# A minibinder against TusB, replacement by replacement

The starting design was a 65-residue minibinder that laid a helix and a strand against the sulfur transfer complex subunit TusB from Gallibacterium.

Target sequence: MLYTFANRQYDIQWLQQIFQQLTAQDMVLLWQDGVLLPLKYPTLFNQLAQYLLLENDVAARGIAPVLSKIATNAKCIDLSQTVQITEDYYPQINL

Starting design: RPSYSVEIIPPGFEPTEEDEEEVARAARFAVRLFELMTSGELEVTFDFRSSDGRLRSVTIIVRRR

Here is the predicted structure of the unmutated complex.
Amino acid sequence: MLYTFANRQYDIQWLQQIFQQLTAQDMVLLWQDGVLLPLKYPTLFNQLAQYLLLENDVAARGIAPVLSKIATNAKCIDLSQTVQITEDYYPQINL
Amino acid sequence: RPSYSVEIIPPGFEPTEEDEEEVARAARFAVRLFELMTSGELEVTFDFRSSDGRLRSVTIIVRRR
Repeated sequence: MLYTFANRQYDIQWLQQIFQQLTAQDMVLLWQDGVLLPLKYPTLFNQLAQYLLLENDVAARGIAPVLSKIATNAKCIDLSQTVQITEDYYPQINL
Repeated sequence: RPSYSVEIIPPGFEPTEEDEEEVARAARFAVRLFELMTSGELEVTFDFRSSDGRLRSVTIIVRRR
């Protein structure tokens, strides 16, 4: 399943419980304000083996340098790669 | 026990039995995510491919009774 997060804030315990249920068939994609979440909850996101950020939204917020320092296992993807991800992880849930 | 409502986009989608099963799975999953919450409502949208190959969006809103 593809989990997408667009909001800058979620209940941290709720996110943690969702992340504890993830399997190898799941992927996390952060876009819009969701790209801020690893800065806000770095310990939580460092538990993930990998998660994805839309590079356009990272660049628009000017956070690429700080993400590269603290966001372990983060990967920035472009729109073309995002289309492929929506085909590889099914269905897409938008939170 | 939570209750939920479903909205399908675009309007006029005629679901097959397989599509209805996918929507039912999505609803059960949304209820499971909601049960992790302490308060409020959960609104989630699922993007899925129907049995006819068209892309569909299903919005599920879960709330407590």

All structures and binding outcomes came from evaluating predicted complexes, and nothing was measured.

The binder's second strand paired with the target's C-terminal strand through backbone hydrogen bonds, T45 to target N94 and D47 to target Q92. Binder V44 and F46 rested on target I93, while F48 and R49 met target Y90. From the first helix, F29 covered target M1, Y3 and I93. Binder L33, L36, M37 and L42 gathered around W14 on a target helix.

## Design 1: V to A at position 44

The A44 variant's predicted affinity for the target increased. In the second strand, valine had touched target I93 and L95. Alanine kept only I93, and binder L33 now reached target L95, suggesting that the smaller side chain made room for the helix. This became the best design so far.

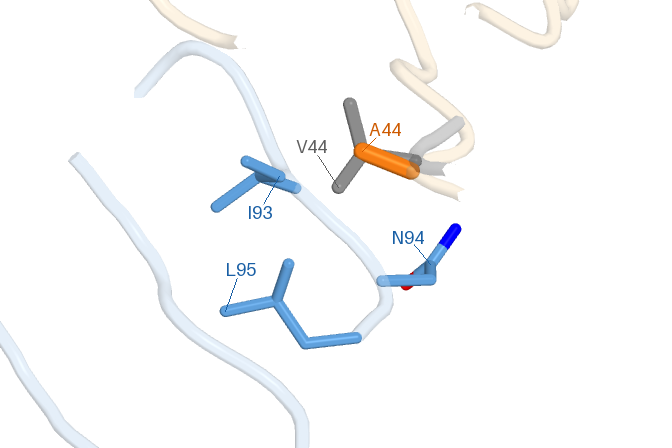
V to A at position 44 beside target I93, N94 and L95, with the old side chain gray, the new one orange and target residues blue. Only one of the repeated predictions is pictured each time, with dashes for its possible hydrogen bonds; a bond that most other predictions lack is treated as absent in the text.

## Design 2: E to Q at position 22, L to T at position 36

According to the model, Q22 with T36 likely diminished binding greatly. In the first helix, E22 had hydrogen-bonded to target Y90 and L36 had leaned on target Q17. The variant could not be placed reliably, so there were no new contacts to explain the drop. Neither replacement was kept.

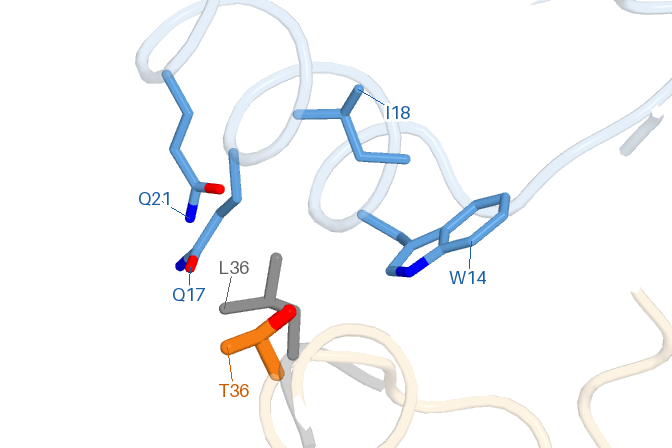
L to T at position 36, overlaid on the earlier design's pose, with target W14, Q17, I18 and Q21.

## Design 3: A to L at position 26, T to N at position 45, L to W at position 55

With L26, N45 and W55 in place, the binder was predicted to bind better. Two positions without lasting contacts now reached a target loop: helix residue L26 met target P91, and W55, in the third strand, met target Y90. N45 kept the backbone pairing with target N94, and its side chain hydrogen-bonded there too. Covering the loop's rings with larger nonpolar groups may have helped, though this design isolated no single replacement. All three were carried forward.

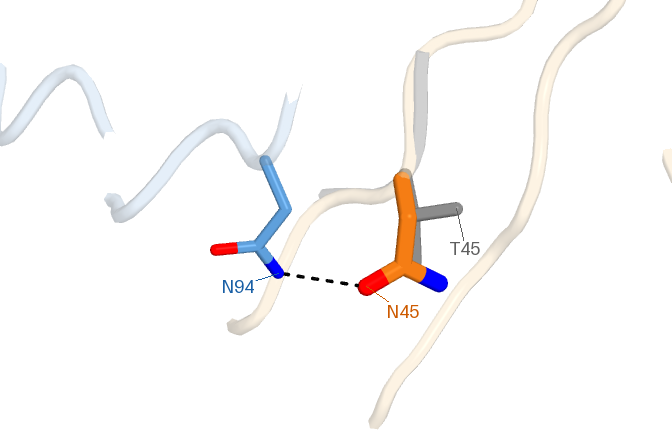
T to N at position 45, with target N94.

## Design 4: N to T at position 45

Restoring T45 tended to leave modelled binding alone. Both residues paired with target N94 through the backbone, so the preceding gain probably came from L26, W55 or both. The best design so far retained N45.

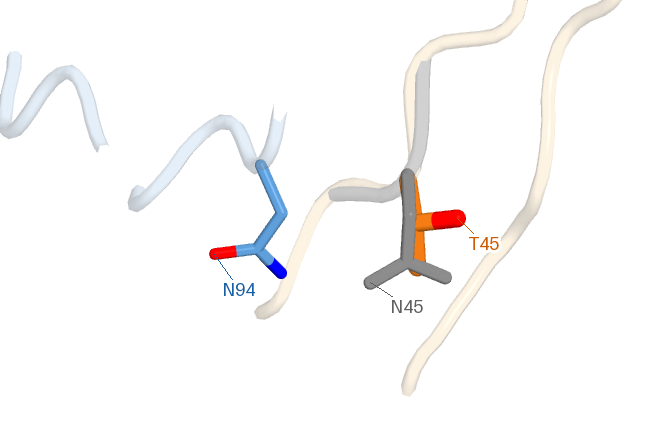
N to T at position 45, with target N94.

## Design 5: F to M at position 29, M to H at position 37, R to K at position 49

Computed affinity decreased for the variant carrying M29, H37 and K49. Helix residue M29 kept target M1 and reached P91, but lost phenylalanine's contacts with Y3 and I93. K49 kept its backbone hydrogen bond to target Y90 but no longer lay against that residue. Loop residue H37 stayed on target W14 and added a hydrogen bond to target D11. The lost packing may have outweighed the new contacts, and the set was dropped.

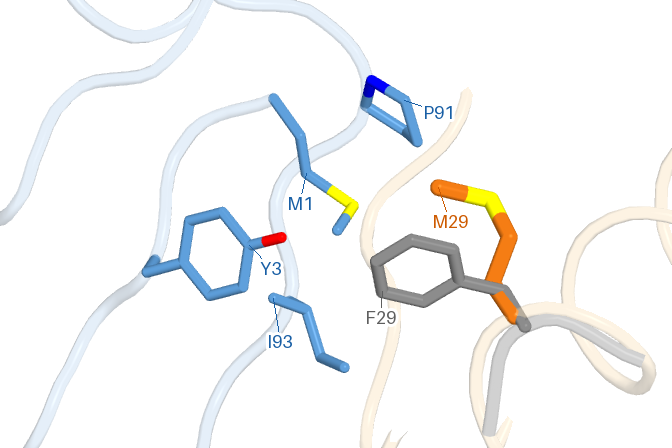
F to M at position 29, with target M1, Y3, P91 and I93.

## Design 6: F to Y at position 46

The model indicated that Y46 likely diminished binding. Either ring reached from the second strand to target I93, so the contacts did not explain the loss. One possibility was that the added hydroxyl sat poorly in nonpolar surroundings. F46 stayed.

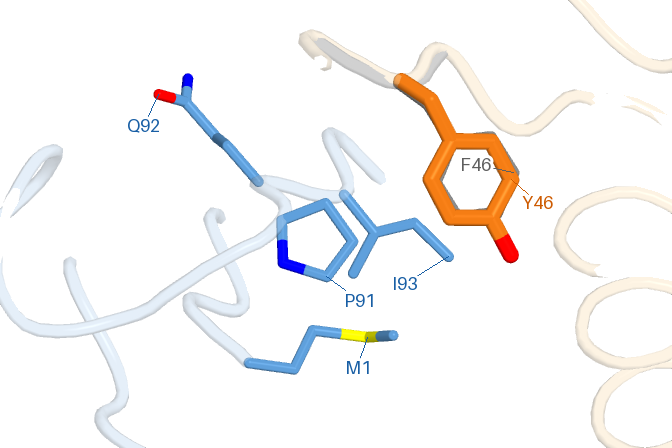
F to Y at position 46, with target M1, P91, Q92 and I93.

## Design 7: L to S at position 36, D to H at position 47

With S36 and H47, the modelled binder plausibly bound worse. Serine still touched target Q17, though it offers less nonpolar surface than leucine. H47 preserved the strand pairing but lost aspartate's side-chain hydrogen bonds to target Q92 and N94, and binder L33 left target L95. The two effects could not be separated, and neither replacement was kept.

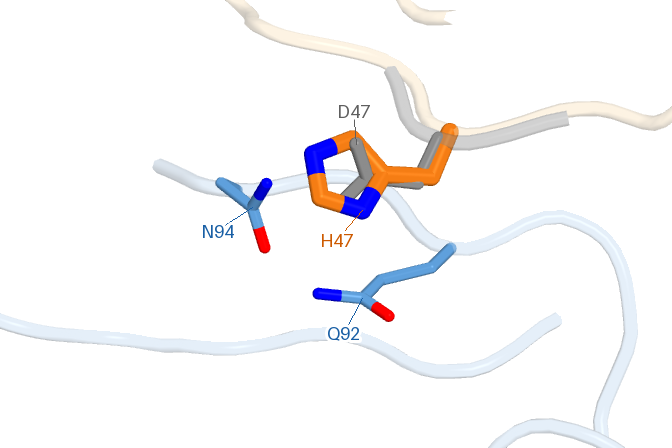
D to H at position 47, with target Q92 and N94.

## Design 8: L to F at position 33, A to T at position 44, D to N at position 47

The combination of F33, T44 and N47 worsened predicted binding sharply. F33 met target Y3, I18 and I93, giving up leucine's contact with L95 and its backbone hydrogen bond to W14. T44 stayed on target I93, which binder F29 lost, and N47 lacked aspartate's side-chain hydrogen bonds. Enlarging both 33 and 44 may have crowded one hydrophobic patch. The set was discarded.

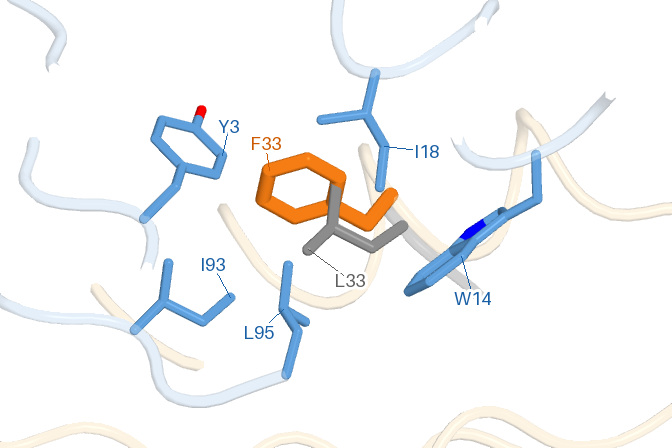
L to F at position 33, with target Y3, W14, I18, I93 and L95.

## Design 9: M to R at position 37

The R37 variant's predicted affinity decreased. This loop position touched target W14 before and after, and binder L36 gained target Q21, so no lost contact accounted for the result. Uncharged methionine may simply have suited the indole surface better, and it was retained.

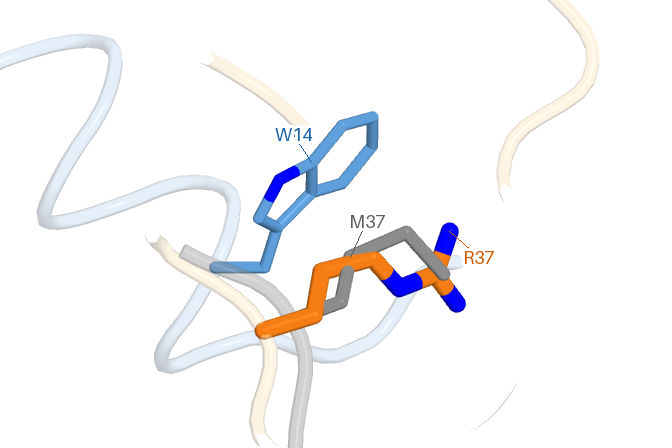
M to R at position 37, with target W14.

## Design 10: T to P at position 38, D to I at position 47

By the model's account, P38 with I47 likely enhanced binding. Proline rested on target D11, where the loop's threonine had made no lasting contact. I47 kept the backbone pairing and packing with target Q92 while giving up the side-chain hydrogen bonds, which therefore appeared dispensable here. Proline may have stiffened the loop, and branched isoleucine favors strands, but neither was tested alone. This became the best design so far.

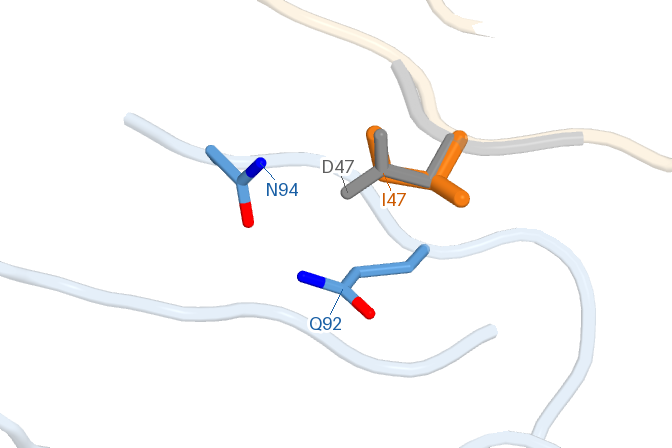
D to I at position 47, with target Q92 and N94.

## Design 11: L to M at position 36, N to T at position 45

With M36 and T45 in place, the binder was expected to bind about the same. Methionine, nonpolar like leucine, took over the contact with target Q17. T45 lost the side-chain hydrogen bond to target N94 but held the backbone pairing. Neither was adopted.

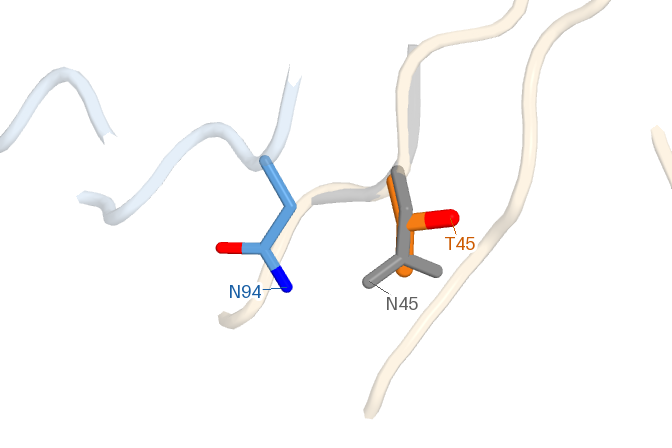
N to T at position 45, beside target N94.

## Design 12: L to M at position 36, N to T at position 45, F to W at position 48

Together, M36, T45 and W48 tended to worsen computed binding. The first two behaved as in design 11, which pointed to W48. In the second strand, F48 had only grazed target Y90 and P91. Tryptophan settled on P91, while binder W55 lost target Y90 and binder L33 lost target L95. The set was dropped.

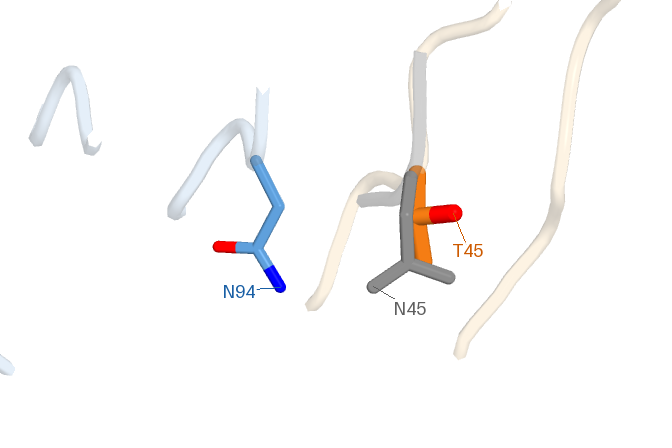
N to T at position 45, next to target N94.

## Design 13: L to R at position 26, L to W at position 33, M to V at position 37

Predicted affinity fell steeply for the variant with R26, W33 and V37. Previously, L26 had brushed target P91, L33 had engaged target W14 and L95, and M37 had lain on target W14. The model found no dependable arrangement for the new complex. A bulky ring at 33 was a suspect, as in design 8, but the cause remained open. None was kept.

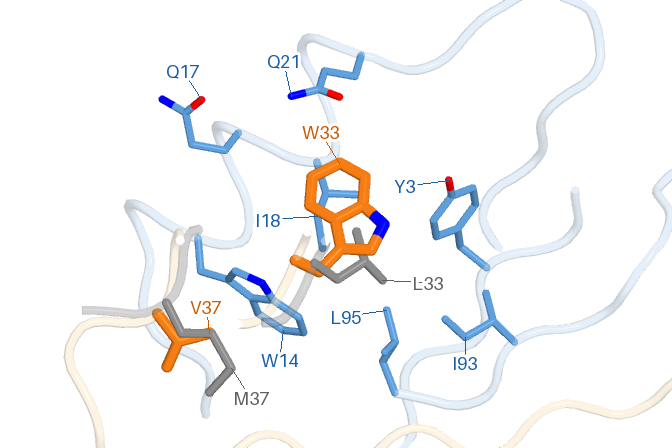
L to W at position 33 and M to V at position 37, with target Y3, W14, Q17, I18, Q21, I93 and L95.

## Design 14: E to A at position 17, L to M at position 36

The model suggested that A17 with M36 likely had no effect on binding. Binder position 17, in the first helix, made no persistent target contact either way, and M36 again stood in for leucine against target Q17. The best design so far was unchanged.

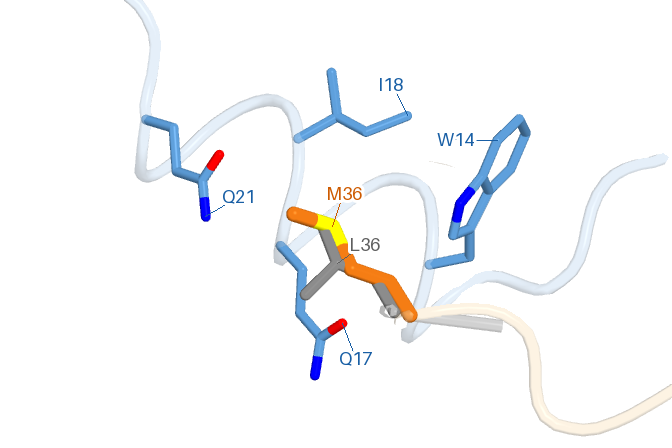
L to M at position 36, with target W14, Q17, I18 and Q21.

## Design 15: F to W at position 48

With W48 alone, the binder was predicted to bind worse. Phenylalanine had lightly touched target Y90 and P91, whereas tryptophan only skimmed P91. As in design 12, binder W55 came off target Y90 and binder L33 off target L95, suggesting that the larger ring disturbed how the binder sat. F48 stayed.

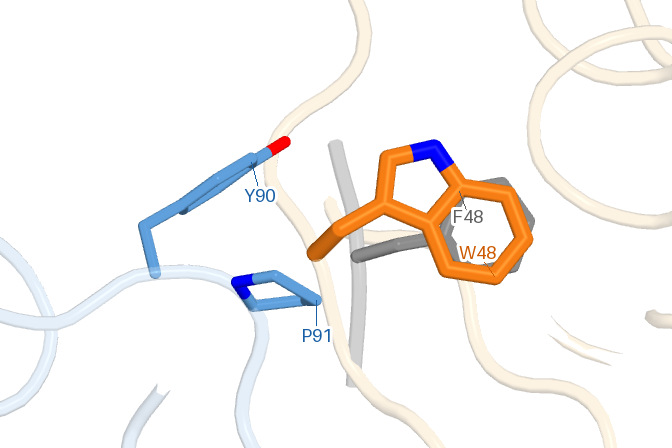
F to W at position 48, with target Y90 and P91.

## Design 16: E to L at position 22, L to H at position 36

The pairing of L22 and H36 tended to worsen modelled binding. L22 lost glutamate's faint contact with target Y90, H36 remained on target Q17, and binder L33 lost target L95. A polar residue at 36 may have been unfavorable, consistent with designs 2 and 7, though it was never tested alone. Both replacements were dropped.

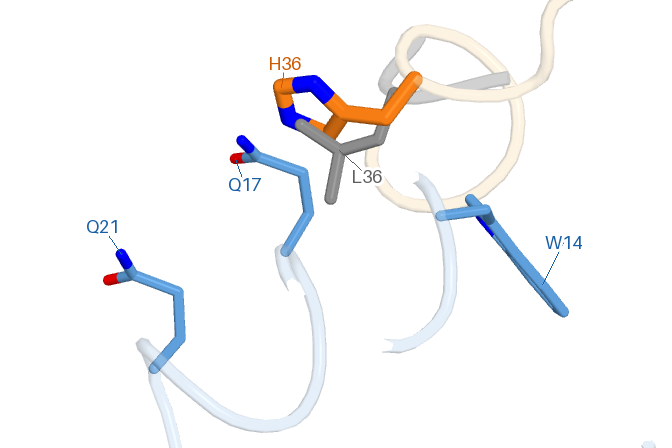
L to H at position 36, with target W14, Q17 and Q21.

## The final design and what the target wants

Design 10 was the best overall, with far better predicted binding than the start and a confidently modelled interface. It carried the new residues L26, P38, A44, N45, I47 and W55.

Final design: RPSYSVEIIPPGFEPTEEDEEEVARLARFAVRLFELMPSGELEANFIFRSSDGRWRSVTIIVRRR

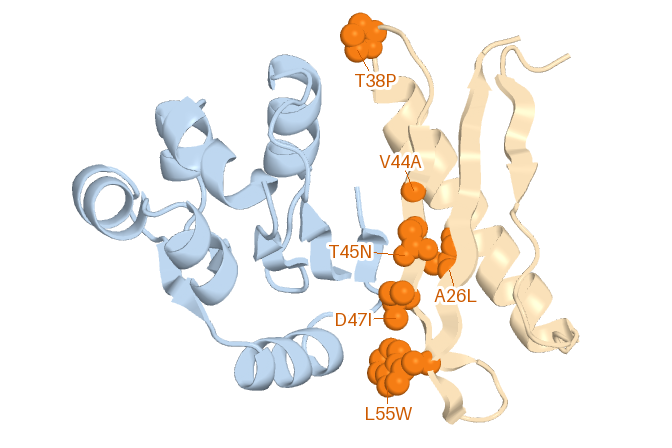
The whole final complex, with the target pale blue, the binder pale orange and side chains that differ from the start as orange spheres.

The predictions favored a binder strand paired with target Q92 and N94 through the backbone at positions 47 and 45. Side-chain hydrogen bonds there seemed optional: N or T served at 45, and I served at 47 alongside P38. Over target M1, Y3, I93 and L95, they favored a nonpolar cluster of F29, L33, F46 and a small A44. Against the target helix, they favored M37 on W14 and L or M at 36 on Q17. Nonpolar reach from L26 and W55 toward target P91 and Y90 accompanied a further gain.

The clearest things to avoid, each predicted to weaken binding on its own, were Y at 46, R at 37 and W at 48. Aromatic residues at 33, polar residues at 36 and loss of the ring at 29 also appeared in poorer designs, but only together with other replacements, so those cautions were less certain.